Designing a minibinder against an Escherichia coli YhgA family transposase

The target is a transposase YhgA family protein from Escherichia coli, and the sequence used here may be a single domain of it.

Target sequence: MFCWSVETSDGDGYIYCVIEHQSSAEKNMAFRLMRYATAAMQRHLDKGYDRVPLVVPLLFYHGETSPYPYSLNWLDEFDDPQLARQLYTEAFRWWISPSYLTMRSCNIGV

Starting binder, 85 residues: QPVRLEPSFDEKNDELVVDIVNASSLSGVTSKGSKVSEDKITVFPNGAVAIDLNKIFKDSKIGDTVIIDLVSGSRTLRLRLRLKQ

Predicted starting complex, target first:
């Protein structure tokens, strides 16, 4: 695994690339790339920056299966991908009752 | 020899350069290939970008270069992929 940062032309931000190279496809590769991306985000903050950087996860693949057979969206790897999307990419409201949580969370859209 | 990636940043051109070393082991690389190409890949939230080296370098030879622009909204990151010994 490689991690590279690219400074934007305006000088105020960084775009990081997390680079993984695979000779065969792996089922949970998208989630592993997200683990690497968050580690890169943390290392950037540890250097004294006050904003979390963008990270582009790149997978270079040369296995025999084509196209790549697994989802590259890490949210698809959860038991409930719709709830994972709501939890990690949207404002999410939890109700204490599980029945109310299920009905309200599933209906907030997107 | 296994394929190995050597990434670097070209500050003059604002490009991520990835040297693909021992590239003759890729199935698409031959002594007589002549591929030069430029592609765009849209980067979506929560997703990784997969680059299939066997496909993108089909009919390529050592010394060939492929350019891939990774696009997300108004931002573009240019990748320059170079086939090396």
């Amino acid at each position: 695994m490689f991690c590279w940062s690219v400074e934007t032309s305006d000088g105020d931000g960084y775009i990081y690339c997390v680079i993984e190279h695979q000779s065969s496809a792996e089922k949970n590769m998208a989630f592993r790339l997200m683990r690497y991306a968050t580690a890169a985000m943390q290392r950037h903050l540890d250097k004294g920056y006050d904003r979390v950087p963008l990270v582009v996860p790149l997978l270079f693949y040369h296995g025999e299966t084509s196209p790549y057979p697994y989802s590259l969206n890490w949210l698809d790897e959860f038991d409930d991908p719709q709830l994972a999307r709501q939890l990690y990419t949207e404002a999410f409201r939890w109700w204490i009752s599980p029945s109310y949580l299920t009905m309200r969370s599933c209906n907030i859209g997107v | 020899q296994p394929v190995r990636l050597e990434p670097s940043f070209d500050e003059k051109n604002d490009e991520l350069v990835v040297d693909i070393v021992n590239a003759s082991s890729l199935s698409g690389v031959t002594s007589k290939g002549s591929k030069v190409s430029e592609d765009k890949i849209t980067v979506f939230p929560n997703g990784a970008v997969a680059i299939d080296l066997n496909k993108i370098f089909k009919d390529s030879k050592i010394g060939d270069t492929v350019i891939i622009d990774l696009v997300s909204g108004s931002r573009t990151l240019r990748l320059r992929l170079r086939l090396k010994q």

The site is a largely hydrophobic set of strands with flanking loops. The binder's fourth strand runs alongside one of them, with binder Val49 and Ile51 forming backbone hydrogen bonds to target Pro57, Leu59 and Tyr61. Several nonpolar binder side chains gather around target Leu58 and Phe60. All structures and binding outcomes here come from computation, not measurement.

Each variant changes binder residues in the running best, which is initially the starting design, and is compared with it.

1. What do Leu5→Gly and Leu81→Phe do together? Prediction: Predicted binding is far weaker. Both leucines, in the first and sixth strands, lie against target Phe60, and Leu5 also meets target His21. Glycine may leave a cavity while phenylalanine crowds its neighbours, but the variant cannot be placed reliably on the target, so its contacts are unknown.

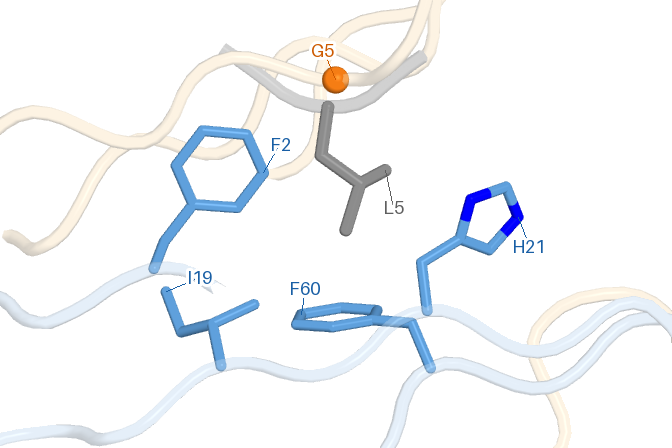
Leu5→Gly overlaid on the earlier pose, with the old side chain gray, the new residue orange and target Phe2, Ile19, His21 and Phe60 blue. Dashes in these pictures mark polar contacts in a single prediction; the text follows the consensus of the predictions, so the two can differ.

2. How does the binder fare with Leu5→Lys, Ala50→Glu and Leu70→Val? Prediction: It is expected to be a much weaker binder. The original residues touch target His21 and Phe60, Leu59 and Leu72, and Leu58, respectively. No dependable bound arrangement emerges, perhaps because two charges would have to shed water to enter mostly nonpolar surroundings.

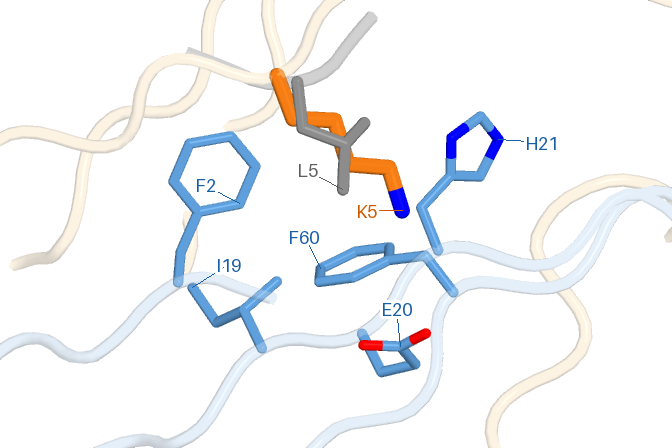
Leu5→Lys overlaid on the earlier pose, near target Ile19, His21 and Phe60.

3. What follows from Val3→Asn, Ala48→Pro and Ile51→Gln? Prediction: Predicted affinity decreases sharply. Binder Val3 rests against target His21 and His62, Ile51 against target Phe60, and Ala48 shares a backbone hydrogen bond with target Leu72. Polar amides may suit the first two positions poorly, and proline has no backbone NH to donate. With the new binding geometry uncertain, these remain guesses.

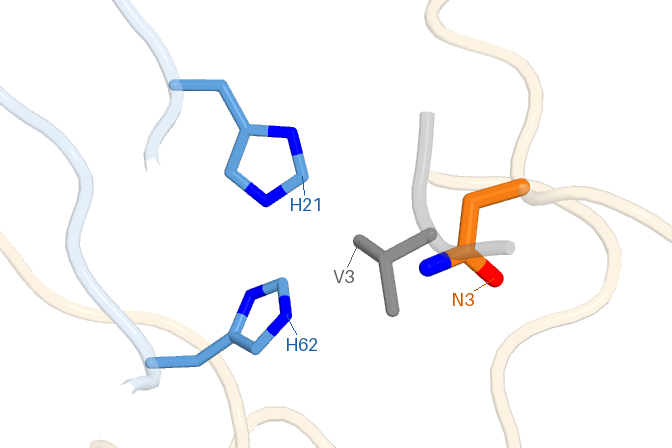
Val3→Asn overlaid on the earlier pose, beside target His21 and His62.

4. What happens with Ala50→Thr and Ile51→Ser in the fourth strand? Prediction: The variant underperforms badly in silico. The original pair covers target Leu59, Leu72 and Phe60. Small hydroxyl-bearing side chains probably match these oily surfaces less well, though there is no trustworthy model of the new complex.

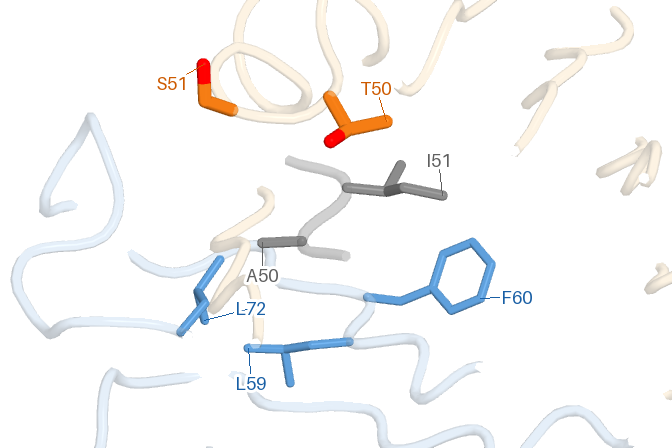
Ala50→Thr and Ile51→Ser overlaid on the earlier pose, with target Leu59, Phe60 and Leu72.

5. What is the effect of the loop change Phe44→Asp? Prediction: Predicted binding is stronger, and this becomes the running best. The phenylalanine has no lasting contact, whereas aspartate grazes target Asn73, a polar neighbour that may suit it. Binder Val43 and Ala50 lose some packing, however, so the contacts do not fully explain the gain.

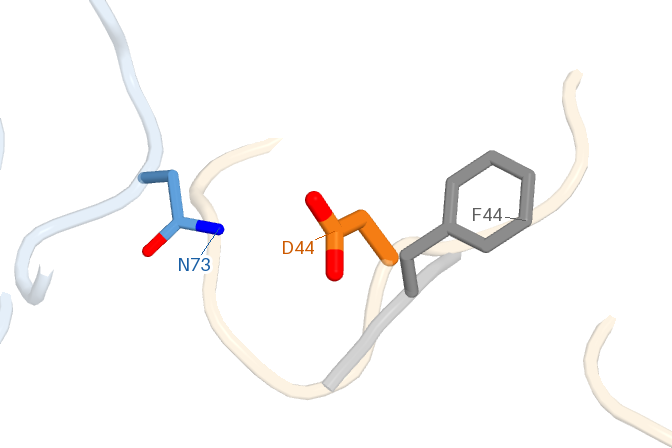
Phe44→Asp beside target Asn73.

6. How does Pro7→Arg, in the first strand, compare? Prediction: Predicted affinity decreases. Proline sits against target Ile19, while arginine lies on target Trp4. Some contacts form elsewhere, but binder Val18 leaves target Phe60, and binder Asn46 loses its hold on target Trp74 and Leu75. The compact, rigid proline may help seat the binder.

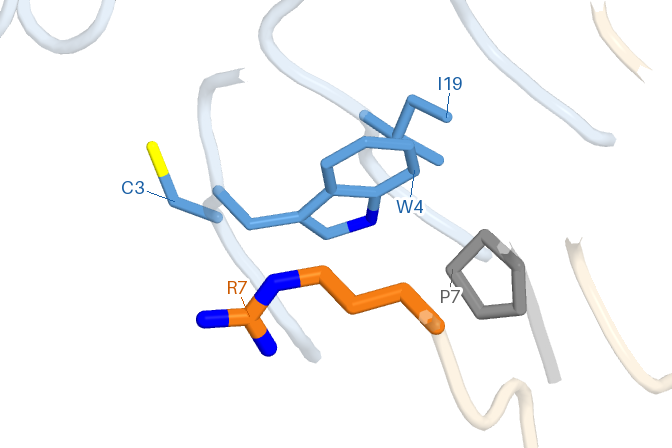
Pro7→Arg with target Cys3, Trp4 and Ile19.

7. What comes of Leu5→Tyr with Asp52→Trp? Prediction: A far weaker binder is expected. Tyrosine keeps leucine's partners and adds a hydrogen bond to target His62. Tryptophan trades a hydrogen bond with target Ser66 for one to the Gly63 backbone and leans on target Tyr61 and Ser66. Binder Val3 loses target His21. The bulky rings may strain the fit, but the contacts alone do not account for the drop.

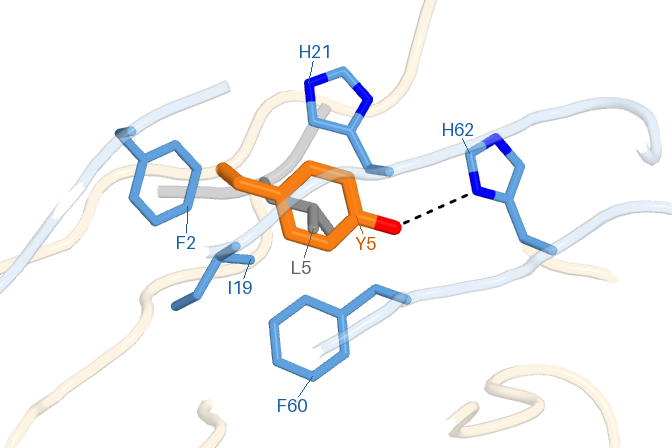
Leu5→Tyr near target His21, Phe60 and His62.

8. What do Ser34→Gly, Val43→Pro and Ala50→Leu produce? Prediction: The variant outperforms the running best in silico, and all three changes carry forward. Alanine only skims target Leu59 and Leu72, whereas leucine nestles against both and reaches target Tyr61 and Tyr68. Binder Asp52 loses its bond to target Ser66. Filling this hydrophobic pocket is a plausible cause, though the two loop changes, which make no steady contact, could also contribute.

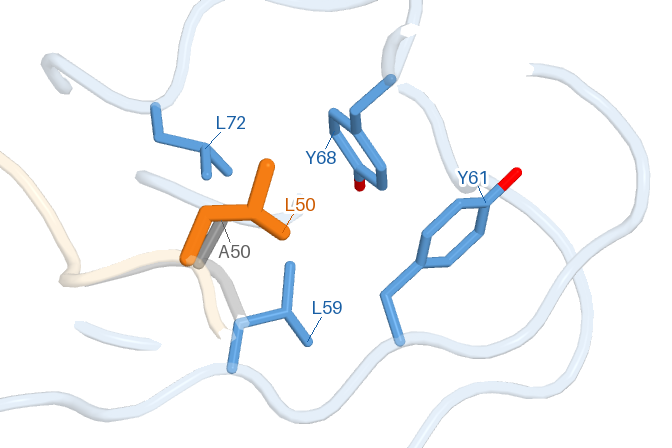
Ala50→Leu among target Leu59, Tyr61, Tyr68 and Leu72.

9. What about Pro43→Val, Asp44→Phe and Leu50→Ala? Prediction: Predicted binding is much weaker. These reversals leave Gly34 as the only difference from the start. The hydrogen bond that binder Asp44 now makes to target Asn73 disappears, and position 50 keeps only target Leu72. Binder Asp52 regains target Ser66, apparently without making up for the losses.

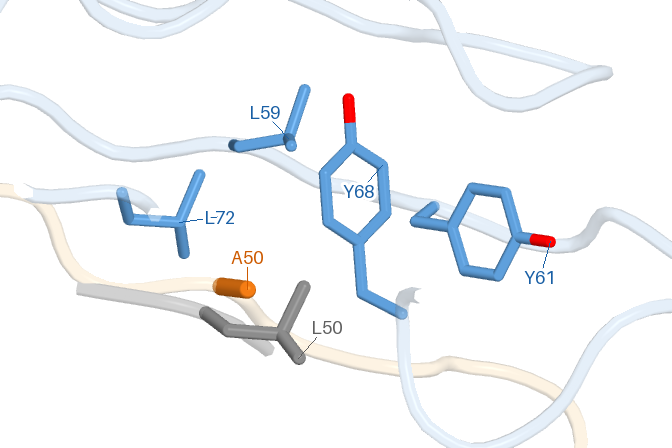
Leu50→Ala with target Leu59, Tyr61, Tyr68 and Leu72.

10. How does the design respond to Val17→Ile and Ser25→Gln? Prediction: Predicted affinity is about the same, and neither change is kept. Position 17, in the second strand, and position 25, in a loop, have no stable target contact before or after, which probably explains the tolerance.

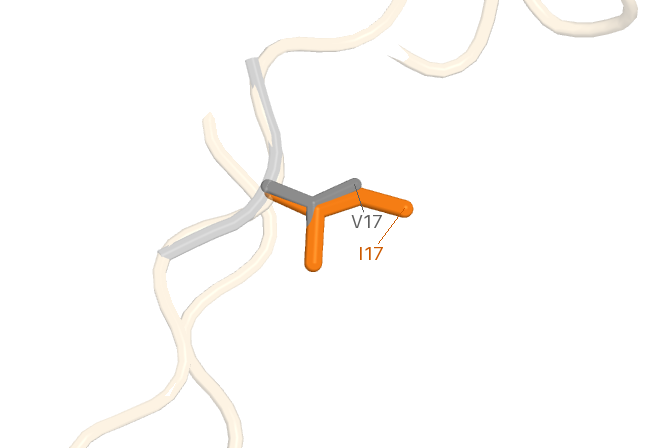
Val17→Ile, with no target residue near enough to draw.

11. What results from Phe9→Tyr, Asn46→Met and Ala48→Tyr? Prediction: Predicted affinity decreases greatly. Binder Tyr9 still meets target Val6, and Tyr48 adds contacts with target Ala30, Leu33 and Met34. Met46 touches target Thr89 but gives up asparagine's backbone bond to target Trp74 and its contact with Leu75. Binder Asp44 also loses target Asn73. The larger residues may pull this binder loop out of place.

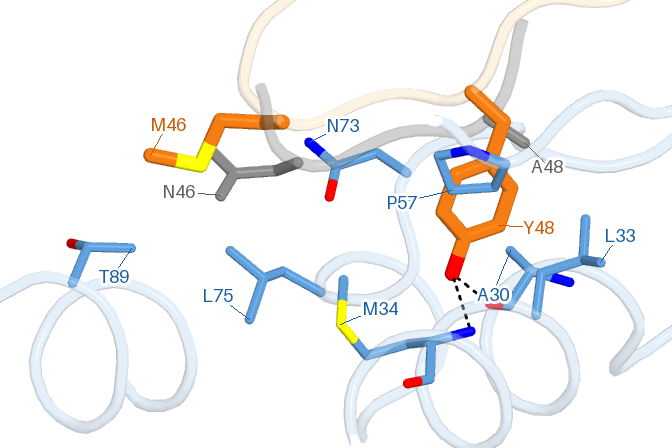
Asn46→Met and Ala48→Tyr with target Ala30, Leu33, Met34, Pro57, Asn73, Leu75 and Thr89.

12. What does Lys32→Pro do? Prediction: The variant roughly matches the running best in silico and is not adopted. Neither residue engages the target, and this loop seems to accept both the lost charge and a stiffer backbone.

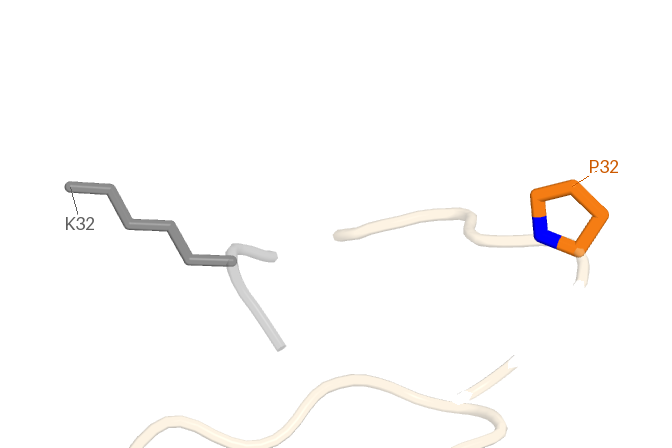
Lys32→Pro, with the old binder overlaid on the new pose and no target residue close enough to show.

13. How do Ser25→Gln and Glu38→Thr affect the design? Prediction: Predicted binding is essentially unchanged, so the running best stands. Neither the loop position nor the third-strand position holds on to the target. Binder Leu53 gains a contact with target Tyr61, to no evident benefit.

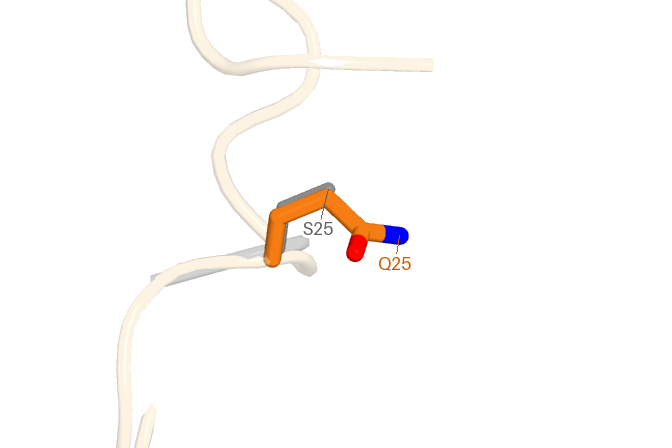
Ser25→Gln, with no target residue within drawing range.

14. What happens when Arg4→His joins Ser25→Gln and Lys32→Pro? Prediction: A comparable binder is expected, and the changes are dropped. Histidine, like arginine, only brushes target His21 from the first strand, and the two loop residues still have no steady partner.

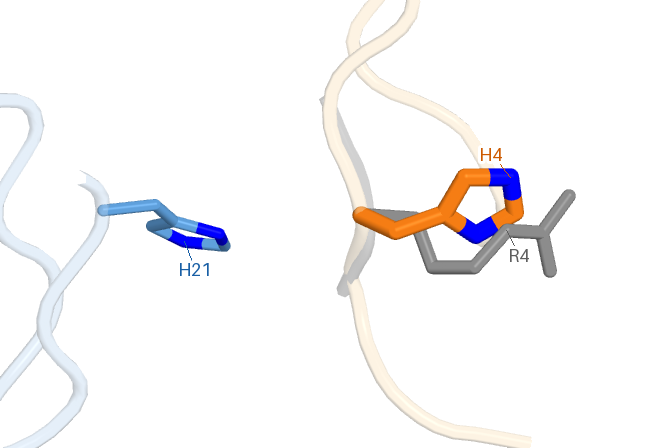
Arg4→His beside target His21.

15. What is the outcome of Phe9→Tyr with Leu50→Phe? Prediction: Predicted affinity holds about level, leaving the running best in place. Tyrosine preserves the contact with target Val6, and phenylalanine meets the same target residues as leucine. The pocket seems to have room for an aromatic ring.

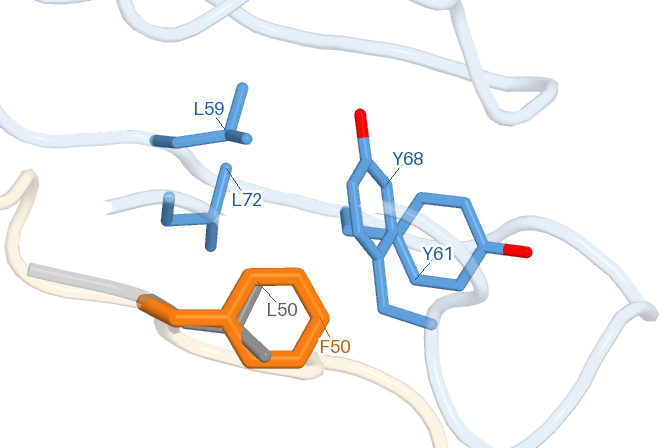
Leu50→Phe among target Leu59, Tyr61, Tyr68 and Leu72.

16. What follows from Arg4→His with Ser72→Ile? Prediction: Predicted affinity increases, and both changes enter the running best. Serine, in the fifth strand, has no steady partner, but isoleucine makes a hydrophobic contact with target Ile15. That is the likelier source of the gain, since binder His4 again only grazes target His21 and was part of the neutral variant 14.

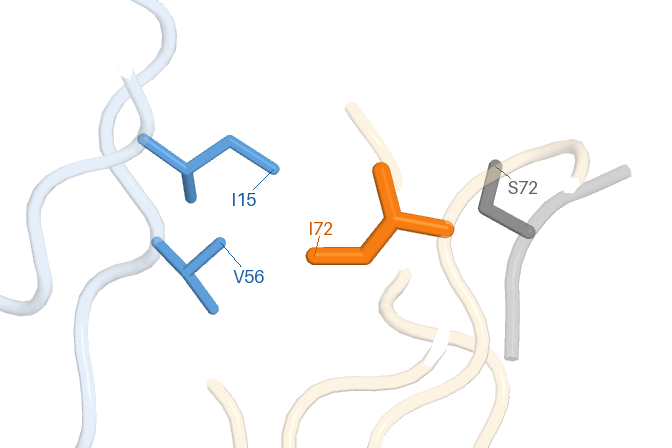
Ser72→Ile with target Ile15 and Val56.

17. How does a variant with Leu16→Glu, Leu50→Gln and Leu70→Ile fare? Prediction: It underperforms by a wide margin in silico. In the second strand, glutamate loses leucine's contacts with target Trp4 and Cys17. Glutamine keeps target Tyr68 and Leu72 but loses Leu59 and Tyr61, while position 70 remains marginal. Binder Asn46 also loses its bond to target Trp74. Polar groups at two nonpolar patches are the probable cause.

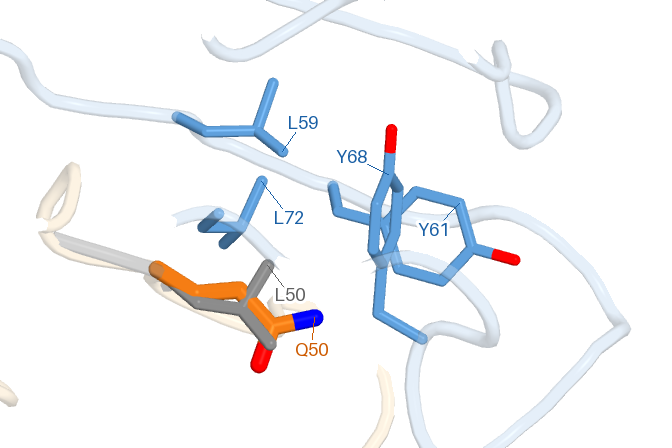
Leu50→Gln with target Leu59, Tyr61, Tyr68 and Leu72.

18. What do Leu50→Val, Asn54→Asp and Leu81→Tyr bring? Prediction: Predicted binding is far weaker. The shorter valine reaches only target Leu72. In the binder's helix, aspartate bonds to target His62 but lacks the amide donor that probably lets asparagine bond to the backbone of target His62 and Gly63. Tyrosine stays on target Phe60, bringing a hydroxyl near a hydrophobic cluster. Any of the three could contribute.

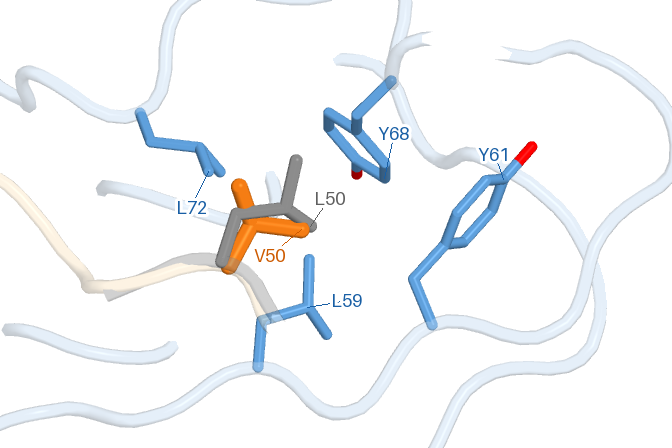
Leu50→Val with target Leu59, Tyr61, Tyr68 and Leu72.

The best design overall is variant 16, which is predicted to bind far more strongly than the start. It carries Arg4→His, Ser34→Gly, Val43→Pro, Phe44→Asp, Ala50→Leu and Ser72→Ile.

Final sequence: QPVHLEPSFDEKNDELVVDIVNASSLSGVTSKGGKVSEDKITPDPNGAVLIDLNKIFKDSKIGDTVIIDLVIGSRTLRLRLRLKQ

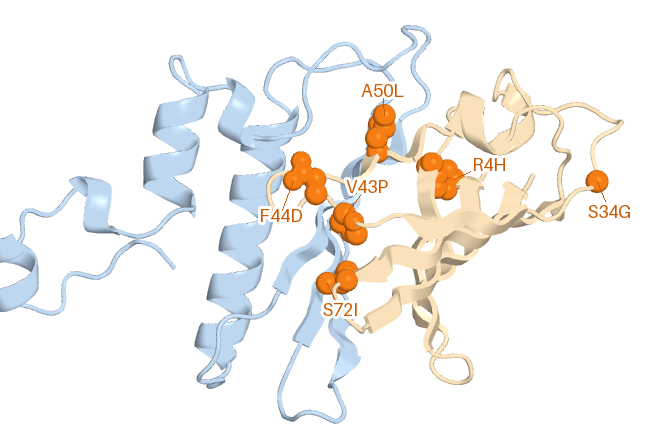
The final complex, with the target pale blue, the binder pale orange and side chains that differ from the start as orange spheres.

For this target, the predictions favor a binder that pairs a strand with target Pro57 to Tyr61, through Val49 and Ile51, and surrounds that pairing with nonpolar side chains. Binder Leu5, Val18, Ile20, Ile51 and Leu81 cover target Phe60, and binder Leu16 covers target Trp4 and Cys17. Position 50, though never changed alone, does best with leucine or phenylalanine spanning target Leu59, Tyr61, Tyr68 and Leu72. Isoleucine at position 72 extends the packing to target Ile15.

Along the target's loops, the predictions favor hydrogen bonds: binder Asp44 to target Asn73, the backbones of binder Asn46 and Ala48 to target Trp74 and Leu72, and binder Asn54 to the backbone of target His62 and Gly63. Binder positions 4, 17, 25, 32 and 38 tolerate the changes tried.

The predictions disfavor arginine in place of binder Pro7. Less certainly, because the changes come in groups, they disfavor polar or charged residues at binder positions 5, 16, 50 and 51, short side chains at 5 and 50, and added bulk at 46, 48, 52 and 81, even where it creates new contacts.